Student: The target is a PEP-CTERM sorting domain-containing protein from Phycisphaerales: MTMRWRGLLAIVVLSAAAGARAQVIYNEFVQGDISDDRFLPTALVLSEGSNILLGFMAGAQGPTVDLDYFSITIPAGLQLDQIILTGYFSQDPVAFLAIQPGPIFPNDPLTVEPGDLMGWTHLEVGQVGLDVLAIMGTQGQGFIPPLPAGVYTFWAQQLGEPTDYTLDFVVTPAPGSAALLGAGGVFACRRRRA

The starting design is an 80-residue minibinder: MKTYKITGKLKNENGNSVILIEPIYLDPEKNSIEDALDYIKDKFGFDSFDYEEEDGKVTAFFKKGTDRPLRFIADLTIED

The two are predicted to dock like this:
């Protein structure tokens, strides 16, 4: 009963994710309120890696409603893979997040119907640590992540008590973008060797 | 098992904050409208509700808190 250890070095290739960056792209507690105006959303430009938004929203008892309209720009050659809910703190366990294409949110919250939105989801305390982008795509008109380069506007809303929320927009290179620029030329040249 | 589809909106009492509700699917042989409203109540952390039903529409009135309760209204449509 002798099993020889046959010199198998398990080469654990630890792929260090090269150049993945994390940054806070907006902190509503420092930089001021995210826009309440769906025609003038707070504009955010994303970079490759993690893009962290620290937001605040509240419904109201009385006149104070704080809803958030923000747009994201995903640069050419990049895509949005995930939106991770990384923090949720509130007396109210459920809030709301919706997405539309373009630099404004055209829908009036008071009259919008589910089918008018590109996608939407509830944000829930139980989702902390989870990706909500795919869930958003199962609602409304629908979509399948990742989202391509372009501009998208979001509507975030709480009906009740003040809510701190944190979103991580995870951005990665779009497939084939760098390969098309470099490899395409090399492959075309090889046909001439005959 | 999915006989009724309940969709709609939830708003604060002033009507100045509105969100959408995920569709709720009921088998009417097993569950009532009150069961769907209990689900919404528990999900959103409300304490109680009352409701009115007419012609496939439900208006539900939710409360949260005891001293000066916050009030929320759901406007729901029932589809078969």
């Amino acid at each position: 009963m002798t099993m020889r250890w046959r010199g198998l070095l398990a080469i654990v290739v630890l792929s260090a994710a090269a150049g993945a960056r994390a940054q806070v792209i907006y902190n509503e507690f420092v930089q001021g309120d995210i826009s309440d105006d769906r025609f003038l959303p707070t504009a955010l430009v994303l970079s490759e890696g993690s893009n962290i938004l620290l937001g605040f929203m509240a419904g109201a008892q009385g006149p104070t409603v704080d809803l958030d309209y923000f747009s994201i720009t995903i640069p050419a050659g990049l895509q949005l893979d995930q939106i991770i809910l990384t923090g949720y703190f509130s007396q109210d366990p459920v809030a709301f997040l919706a997405i539309q294409p373009g630099p404004i949110f055209p829908n009036d919250p008071l009259t919008v119907e589910p089918g008018d939105l590109m996608g939407w989801t509830h944000l829930e305390v139980g989702q902390v640590g989870l990706d909500v982008l795919a869930i958003m795509g199962t609602q409304g008109q629908g979509f399948i992540p990742p989202l391509p380069a372009g501009v998208y506007t979001f509507w975030a809303q709480q009906l009740g008590e003040p809510t701190d929320y944190t979103l991580d927009f995870v951005v990665t290179p779009a497939p084939g973008s760098a390969a098309l620029l470099g490899a395409g030329g090399v492959f075309a040249c090889r046909r001439r060797r005959a | 098992m999915k006989t009724y589809k309940i969709t709609g909106k939830l708003k604060n009492e002033n009507g100045n904050s509105v969100i959408l509700i995920e569709p709720i699917y009921l088998d009417p042989e097993k569950n009532s409208i009150e069961d769907a409203l209990d689900y919404i109540k528990d999900k959103f952390g409300f304490d109680s509700f009352d409701y009115e039903e007419e012609d496939g529409k439900v208006t539900a009135f939710f409360k949260k808190g005891t001293d000066r309760p916050l009030r929320f209204i759901a406007d729901l449509t029932i589809e078969d």

Where do they meet?

Tutor: The target offers nonpolar side chains, including Val94, Phe96, Pro114, Trp120 and Leu159, alongside polar His122 and Gln157 and acidic Asp92, Glu113 and Glu124. The binder lays Ile19 and Leu20 of its second strand on this surface, and its lysines pair with the acids. All structures and binding outcomes here are computational estimates, and none has been measured.

Student: The first step is Lys9Tyr/Val18Phe. Binder Lys9, in the first strand, forms a salt bridge with target Glu113 and a hydrogen bond to the Val112 backbone, while binder Val18 only grazes the target. Which binds more tightly, the variant or the starting design?

Tutor: The starting design is predicted to, so it stays. The variant cannot be placed reliably. Losing the charge pair or crowding in a ring could each be responsible.

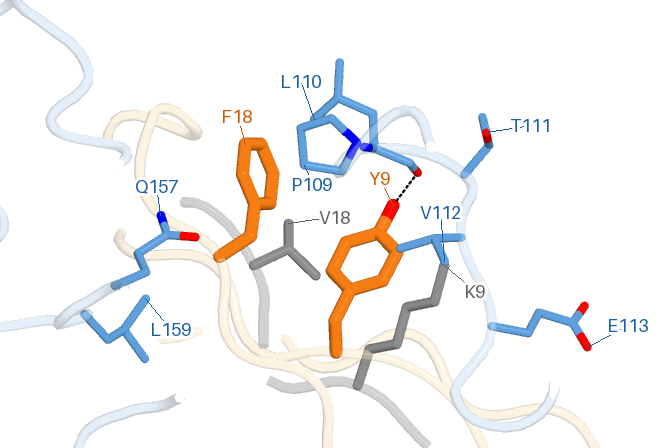
Lys9Tyr/Val18Phe near target Leu110, Val112 and Glu113, with old side chains gray, new ones orange and target residues blue. These views use one predicted model apiece and draw its polar contacts as dashes; the text follows the consensus of the predictions, so the two can differ.

Student: Binder Leu20 rests against target Phe96, Pro114 and Trp120, and its backbone hydrogen-bonds to His122. Should Leu20Phe bind worse?

Tutor: No, it is predicted to bind better and becomes the best design so far. Phe20 keeps those contacts and adds target Val112, Glu113 and Leu117. The larger ring probably fills this mostly hydrophobic pocket more completely.

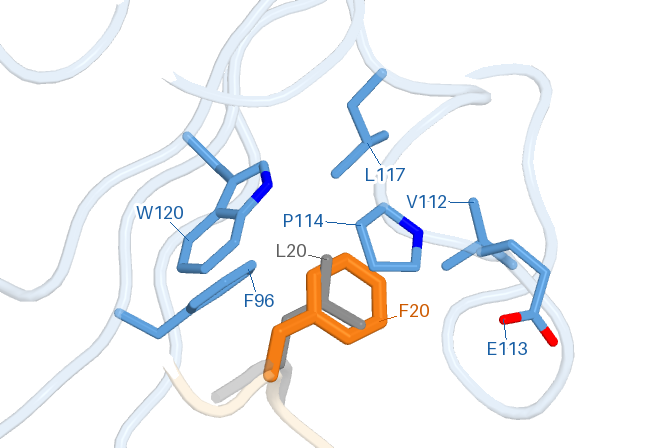
Leu20Phe among target Phe96, Pro114, Leu117 and Trp120.

Student: Binder Val18 brushes target Pro109, Leu110, Trp155, Gln157 and Leu159, and Phe44, in the binder's helix, leans on target Val94 and His122. Would you expect Val18Ala/Phe44Met to loosen the hold?

Tutor: Yes, the modelled hold loosens. Ala18 no longer reaches target Gln157 or Leu159, and Met44 retains only target Val94. Losing the ring against the histidine may matter, but the two effects cannot be separated.

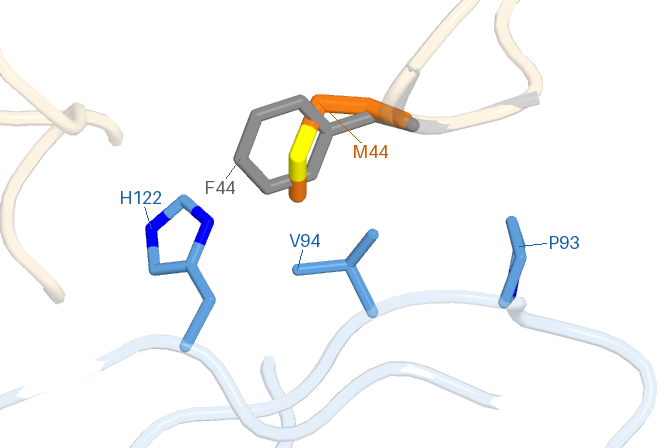
Phe44Met beside target Pro93, Val94 and His122.

Student: Binder Glu22, in a loop, lies against target Trp120 and His122, close to the like charge of Glu124. Verdict on Glu22Ser?

Tutor: Detrimental, by prediction. Ser22 only skims target Trp120, His122 and Gln139. The lost packing seems to outweigh any relief from charge repulsion.

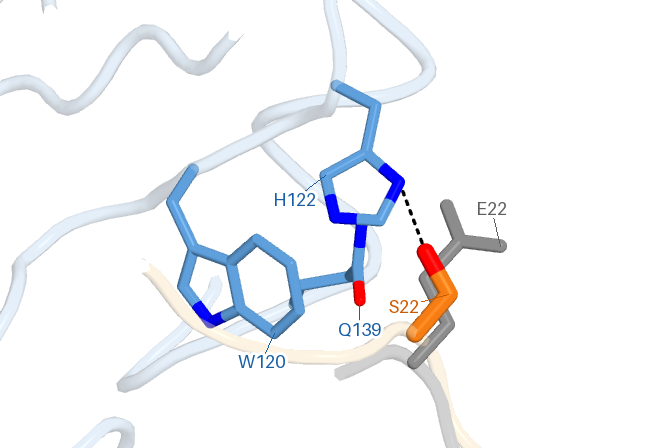
Glu22Ser near target Trp120, His122 and Gln139.

Student: Leu10Gln/Phe20Leu changes binder Leu10, which touches target Leu159 from the first strand, and the ring beside target Phe96 and Trp120. Would dropping it mean missing a better binder?

Tutor: No, predicted binding declines sharply, and no dependable pose emerges. Leucine already fares worse than phenylalanine at position 20, and polar Gln10 may also weaken a hydrophobic contact.

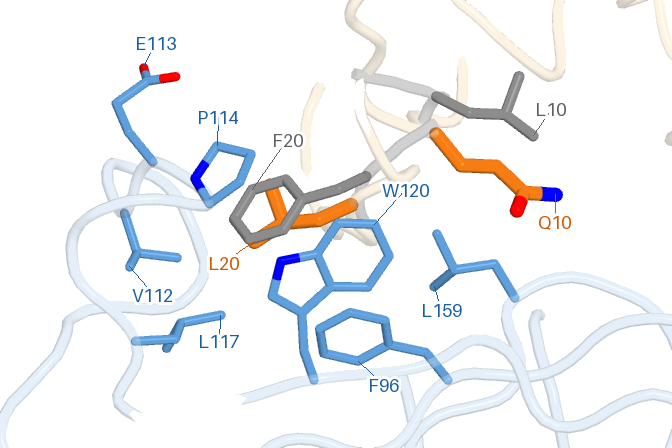
Leu10Gln/Phe20Leu with target Phe96, Trp120 and Leu159.

Student: Back to binder Glu22, against target Trp120 and His122. Does Glu22Thr leave binding better or worse?

Tutor: Neither; computed binding is about equal, so Glu22 stays. Thr22 packs against target His122 alone. Its extra methyl group may preserve contact that serine cannot, while removing the charge may offset the reduced packing.

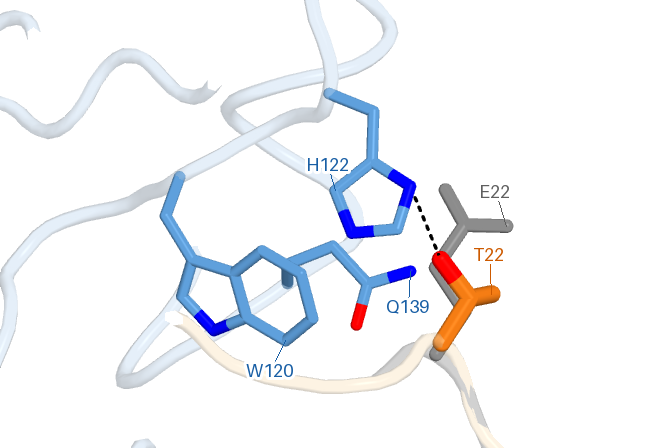
Glu22Thr near target Trp120, His122 and Gln139.

Student: Binder Ser17, in a loop, touches target Val65 and hydrogen-bonds to Gln157. Which binds more tightly, Ser17Ala or the best design so far?

Tutor: Ser17Ala does in the predictions, and it is carried forward. Ala17 keeps the contact with target Val65 and gives up the hydrogen bond, so the contacts alone don't explain the gain. Perhaps that bond does not repay the cost of taking a hydroxyl out of water.

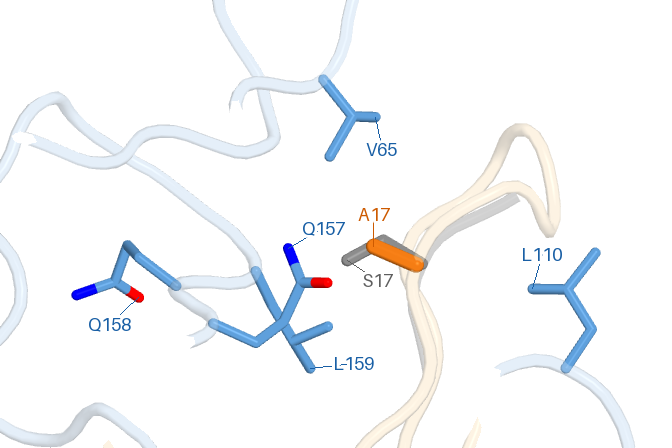
Ser17Ala beside target Val65, Gln157 and Leu159.

Student: In the same loop, binder Gly15 makes only glancing contact with target Leu110. Should Gly15Ile bind worse?

Tutor: Yes, it is expected to. Ile15 meets target Ala60, Val65 and Leu159, and new hydrogen bonds form nearby, but binder Asn16 and Ala17 both lose their packing against target Val65. The loop appears to rearrange, possibly at a cost greater than the new contacts return.

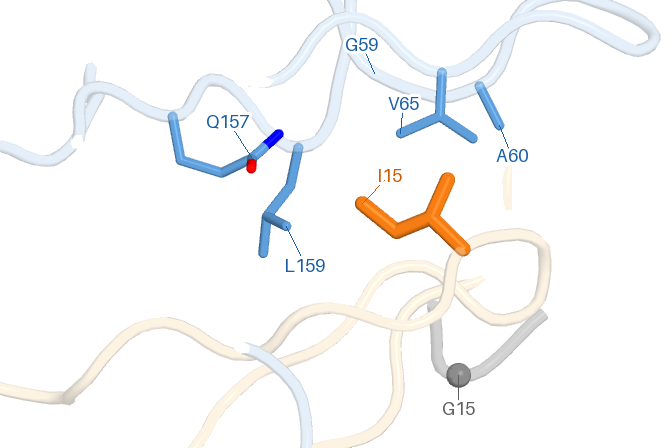
Gly15Ile near target Ala60, Val65 and Leu159, with the old binder laid onto the new pose.

Student: Binder Phe72, in the sixth strand, covers target Leu159 and Gly160. Would Phe72Ile loosen the hold?

Tutor: No, the predicted hold is about the same, and Phe72 stays. Ile72 keeps target Leu159, while binder Leu70 picks up target Gly160 and a few contacts lapse elsewhere. An aromatic ring seems dispensable here.

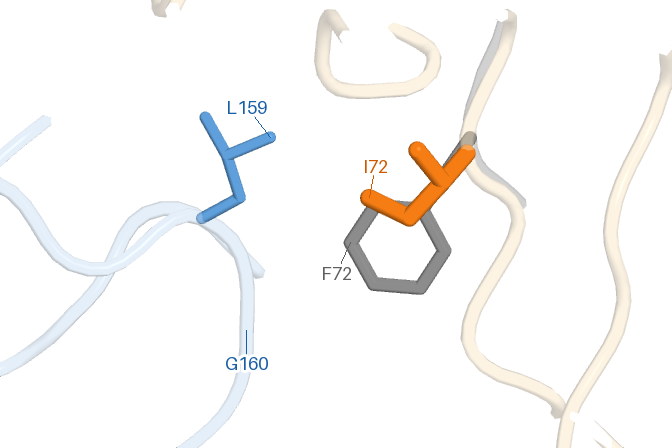
Phe72Ile against target Leu159 and Gly160.

Student: Glu22Tyr/Asp50Glu replaces the glutamate against target Trp120 and His122, along with binder Asp50, a fourth-strand residue with no lasting target contact. Your verdict?

Tutor: Predicted to be beneficial, so both substitutions are kept. Tyr22 packs against target Trp120, Thr121, His122 and Gln139, hydrogen-bonding to Thr121 and the His122 backbone. Binder Glu50 still has no steady partner. Tyrosine is the likelier cause, offering a broad, uncharged ring and a hydroxyl, though this step doesn't isolate it.

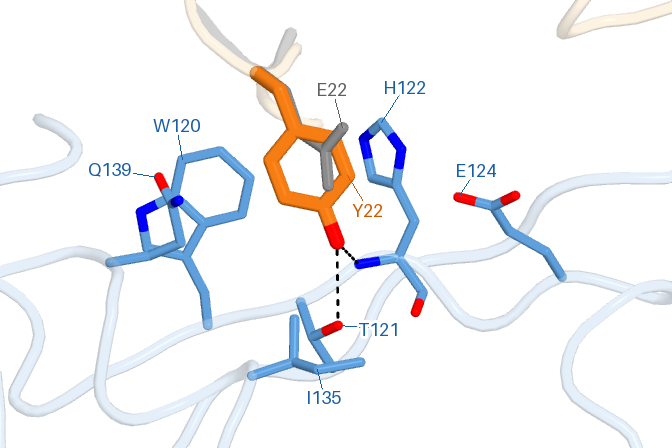
Glu22Tyr among target Trp120, Thr121, His122 and Gln139.

Student: Binder Ile19 sits on target Phe96, Gln157 and Leu159. If I discard Ile19Gly, do I miss a better binder?

Tutor: No, computed binding falls steeply. Gly19 merely grazes target Leu159, and binder Asn12 loses its hold on target Ala60. Removing the side chain probably leaves a cavity and makes the strand more flexible.

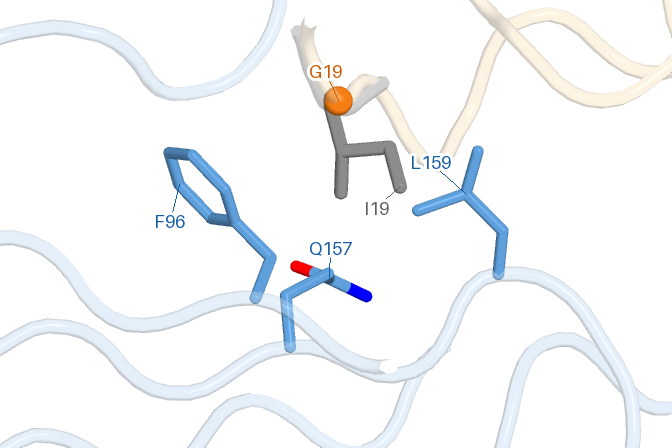
Ile19Gly beside target Phe96, Gln157 and Leu159.

Student: Binder Leu10 touches target Leu159, and binder Tyr22 spans target Trp120 to His122. Does Leu10Gly/Tyr22Arg leave binding better or worse?

Tutor: Far worse, the predictions say, with no trustworthy pose to inspect. Glycine removes a hydrophobic side chain and arginine may fit poorly in the ring's place, but neither can be singled out.

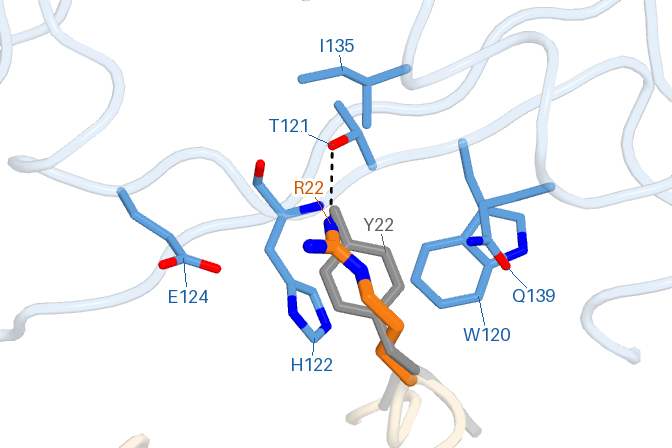
Tyr22Arg near target Trp120, His122 and Glu124.

Student: Tyr22Asp changes only that tyrosine, with its hydrogen bonds to target Thr121 and His122. Which binds more tightly, this variant or the best design so far?

Tutor: The best design so far, as modelled. Asp22 hardly reaches target Trp120, His122 and Gln139, and its charge may be unwelcome near Glu124. Since binder Glu50 is present in both, this supports a contribution from tyrosine itself.

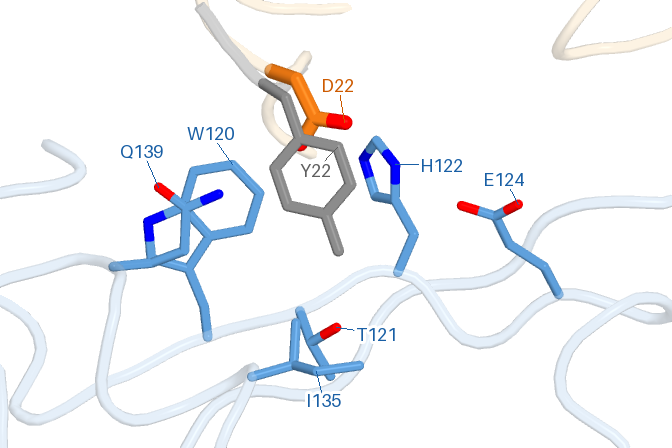
Tyr22Asp near target Trp120, His122, Glu124 and Gln139.

Student: Binder Phe20 occupies the pocket by target Phe96. Binder Lys64, in the fifth strand, pairs with target Asp92 and hydrogen-bonds to the Gln91 backbone. Should Phe20Asn/Lys64Ile bind worse?

Tutor: Yes, it is predicted to bind much worse, and its placement is uncertain. A polar amide seems ill suited to the pocket, and isoleucine cannot form a salt bridge. Either could explain the decline.

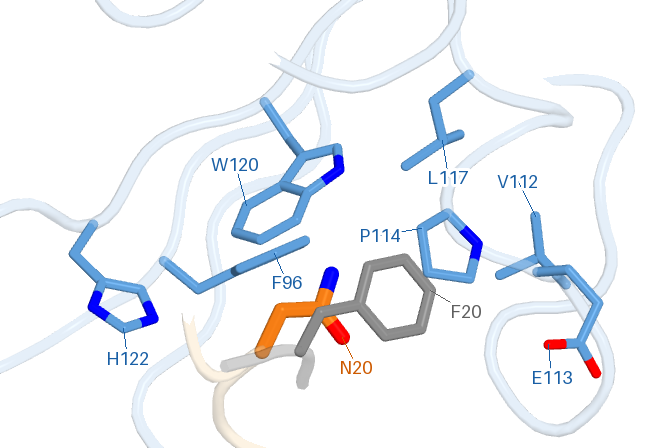
Phe20Asn near target Phe96, Pro114 and Trp120, with the variant laid onto the earlier design's pose.

Student: Leu10Tyr/Lys64Arg alters the binder's contacts with target Leu159 and with Gln91 and Asp92, respectively. Would you expect a looser hold?

Tutor: Yes, a far looser one is predicted, without a reliable pose. Arginine keeps the positive charge, so the trouble may lie in its shape, in tyrosine's bulk, or in both.

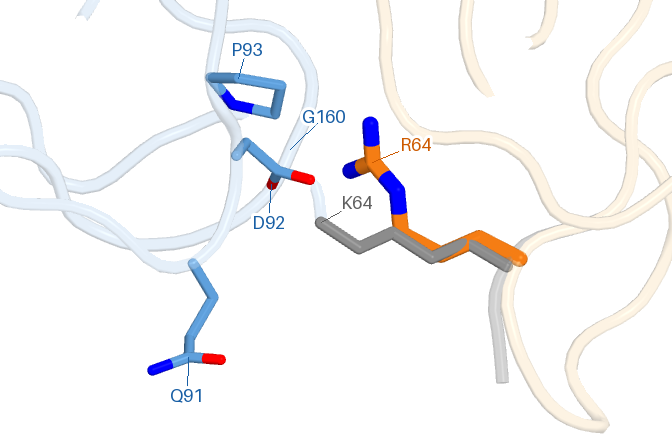
Lys64Arg near target Gln91 and Asp92, with the variant laid onto the earlier design's pose.

Student: From the helix, binder Lys43 touches target Val94, hydrogen-bonds to His122 and forms a salt bridge with Glu124. Binder Leu10 meets target Leu159. Verdict on Leu10Phe/Lys43Phe?

Tutor: Strongly detrimental in the computed comparison. Both rings keep the old packing partners, but the lysine's polar bonds vanish, as does the hydrogen bond from binder Asn12 to target Ala60. Packing may be a poor replacement for those bonds, though each substitution's share is unknown.

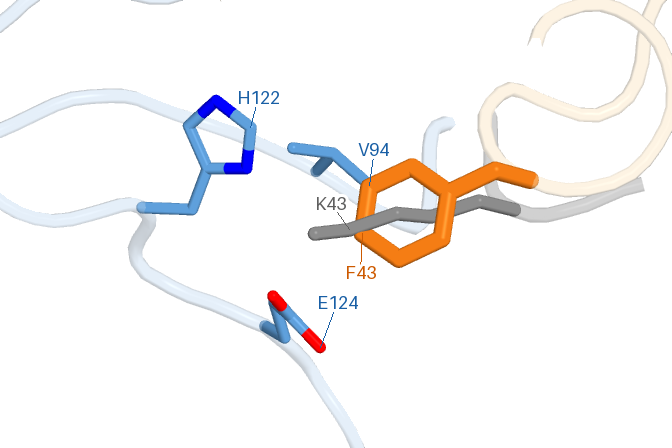
Lys43Phe beside target Val94, His122 and Glu124.

Student: Binder Asn12, in the first strand, rests on target Ala60 and hydrogen-bonds to its backbone. Is binding better or worse with Asn12Leu?

Tutor: Much worse, by prediction, and the variant has no convincing placement. Leucine is similar in size but its side chain cannot hydrogen-bond, which suggests that the amide matters.

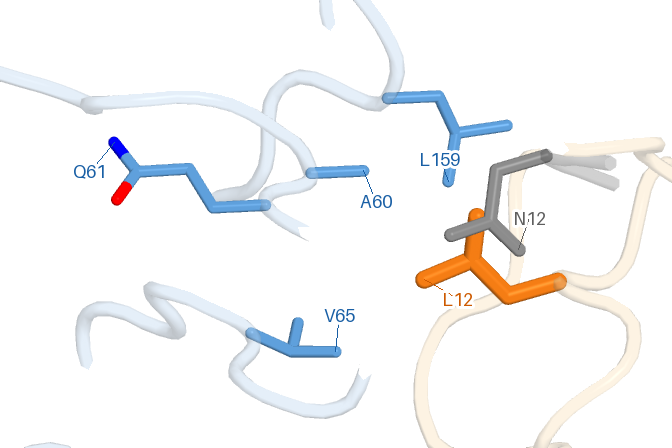
Asn12Leu near target Ala60, Gln61, Val65 and Leu159.

Student: Which design comes out best overall?

Tutor: The one carrying Ser17Ala/Leu20Phe/Glu22Tyr/Asp50Glu, predicted to bind far better than the start: MKTYKITGKLKNENGNAVIFIYPIYLDPEKNSIEDALDYIKDKFGFDSFEYEEEDGKVTAFFKKGTDRPLRFIADLTIED

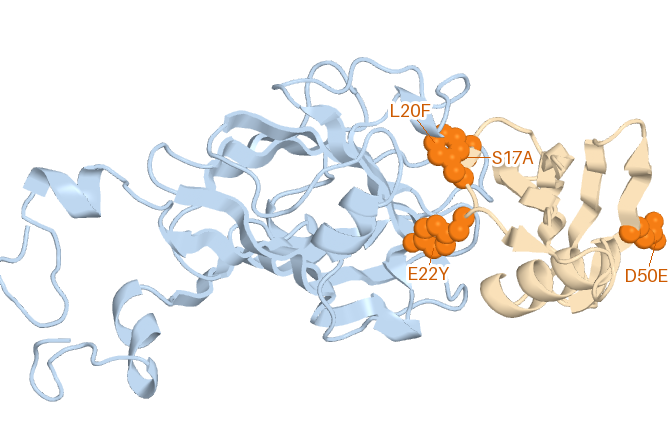
The whole final complex, with the target pale blue, the binder pale orange and side chains that differ from the start as orange spheres.

Student: So what does this target want from a binder?

Tutor: The predictions favor substantial side chains in and just after the binder's second strand: Ile19 against target Phe96 and Leu159, Phe20 in the pocket lined by target Phe96, Pro114 and Trp120, and Tyr22 packing and hydrogen-bonding along target Thr121 and His122. They also favor an amide at binder position 12 and small residues in the following loop, Gly15 and Ala17. Binder position 72 accepts phenylalanine or isoleucine.

The binder's Lys9, Lys43 and Lys64, facing target Glu113, Glu124 and Asp92, look worth keeping, as do its Leu10 and Phe44, although that evidence comes only from paired substitutions. The predictions argue against stripping the side chain from binder position 19, putting serine or aspartate at 22, adding bulk at 15, or trading the polar bonds of Asn12 and the lysines for hydrophobic contact.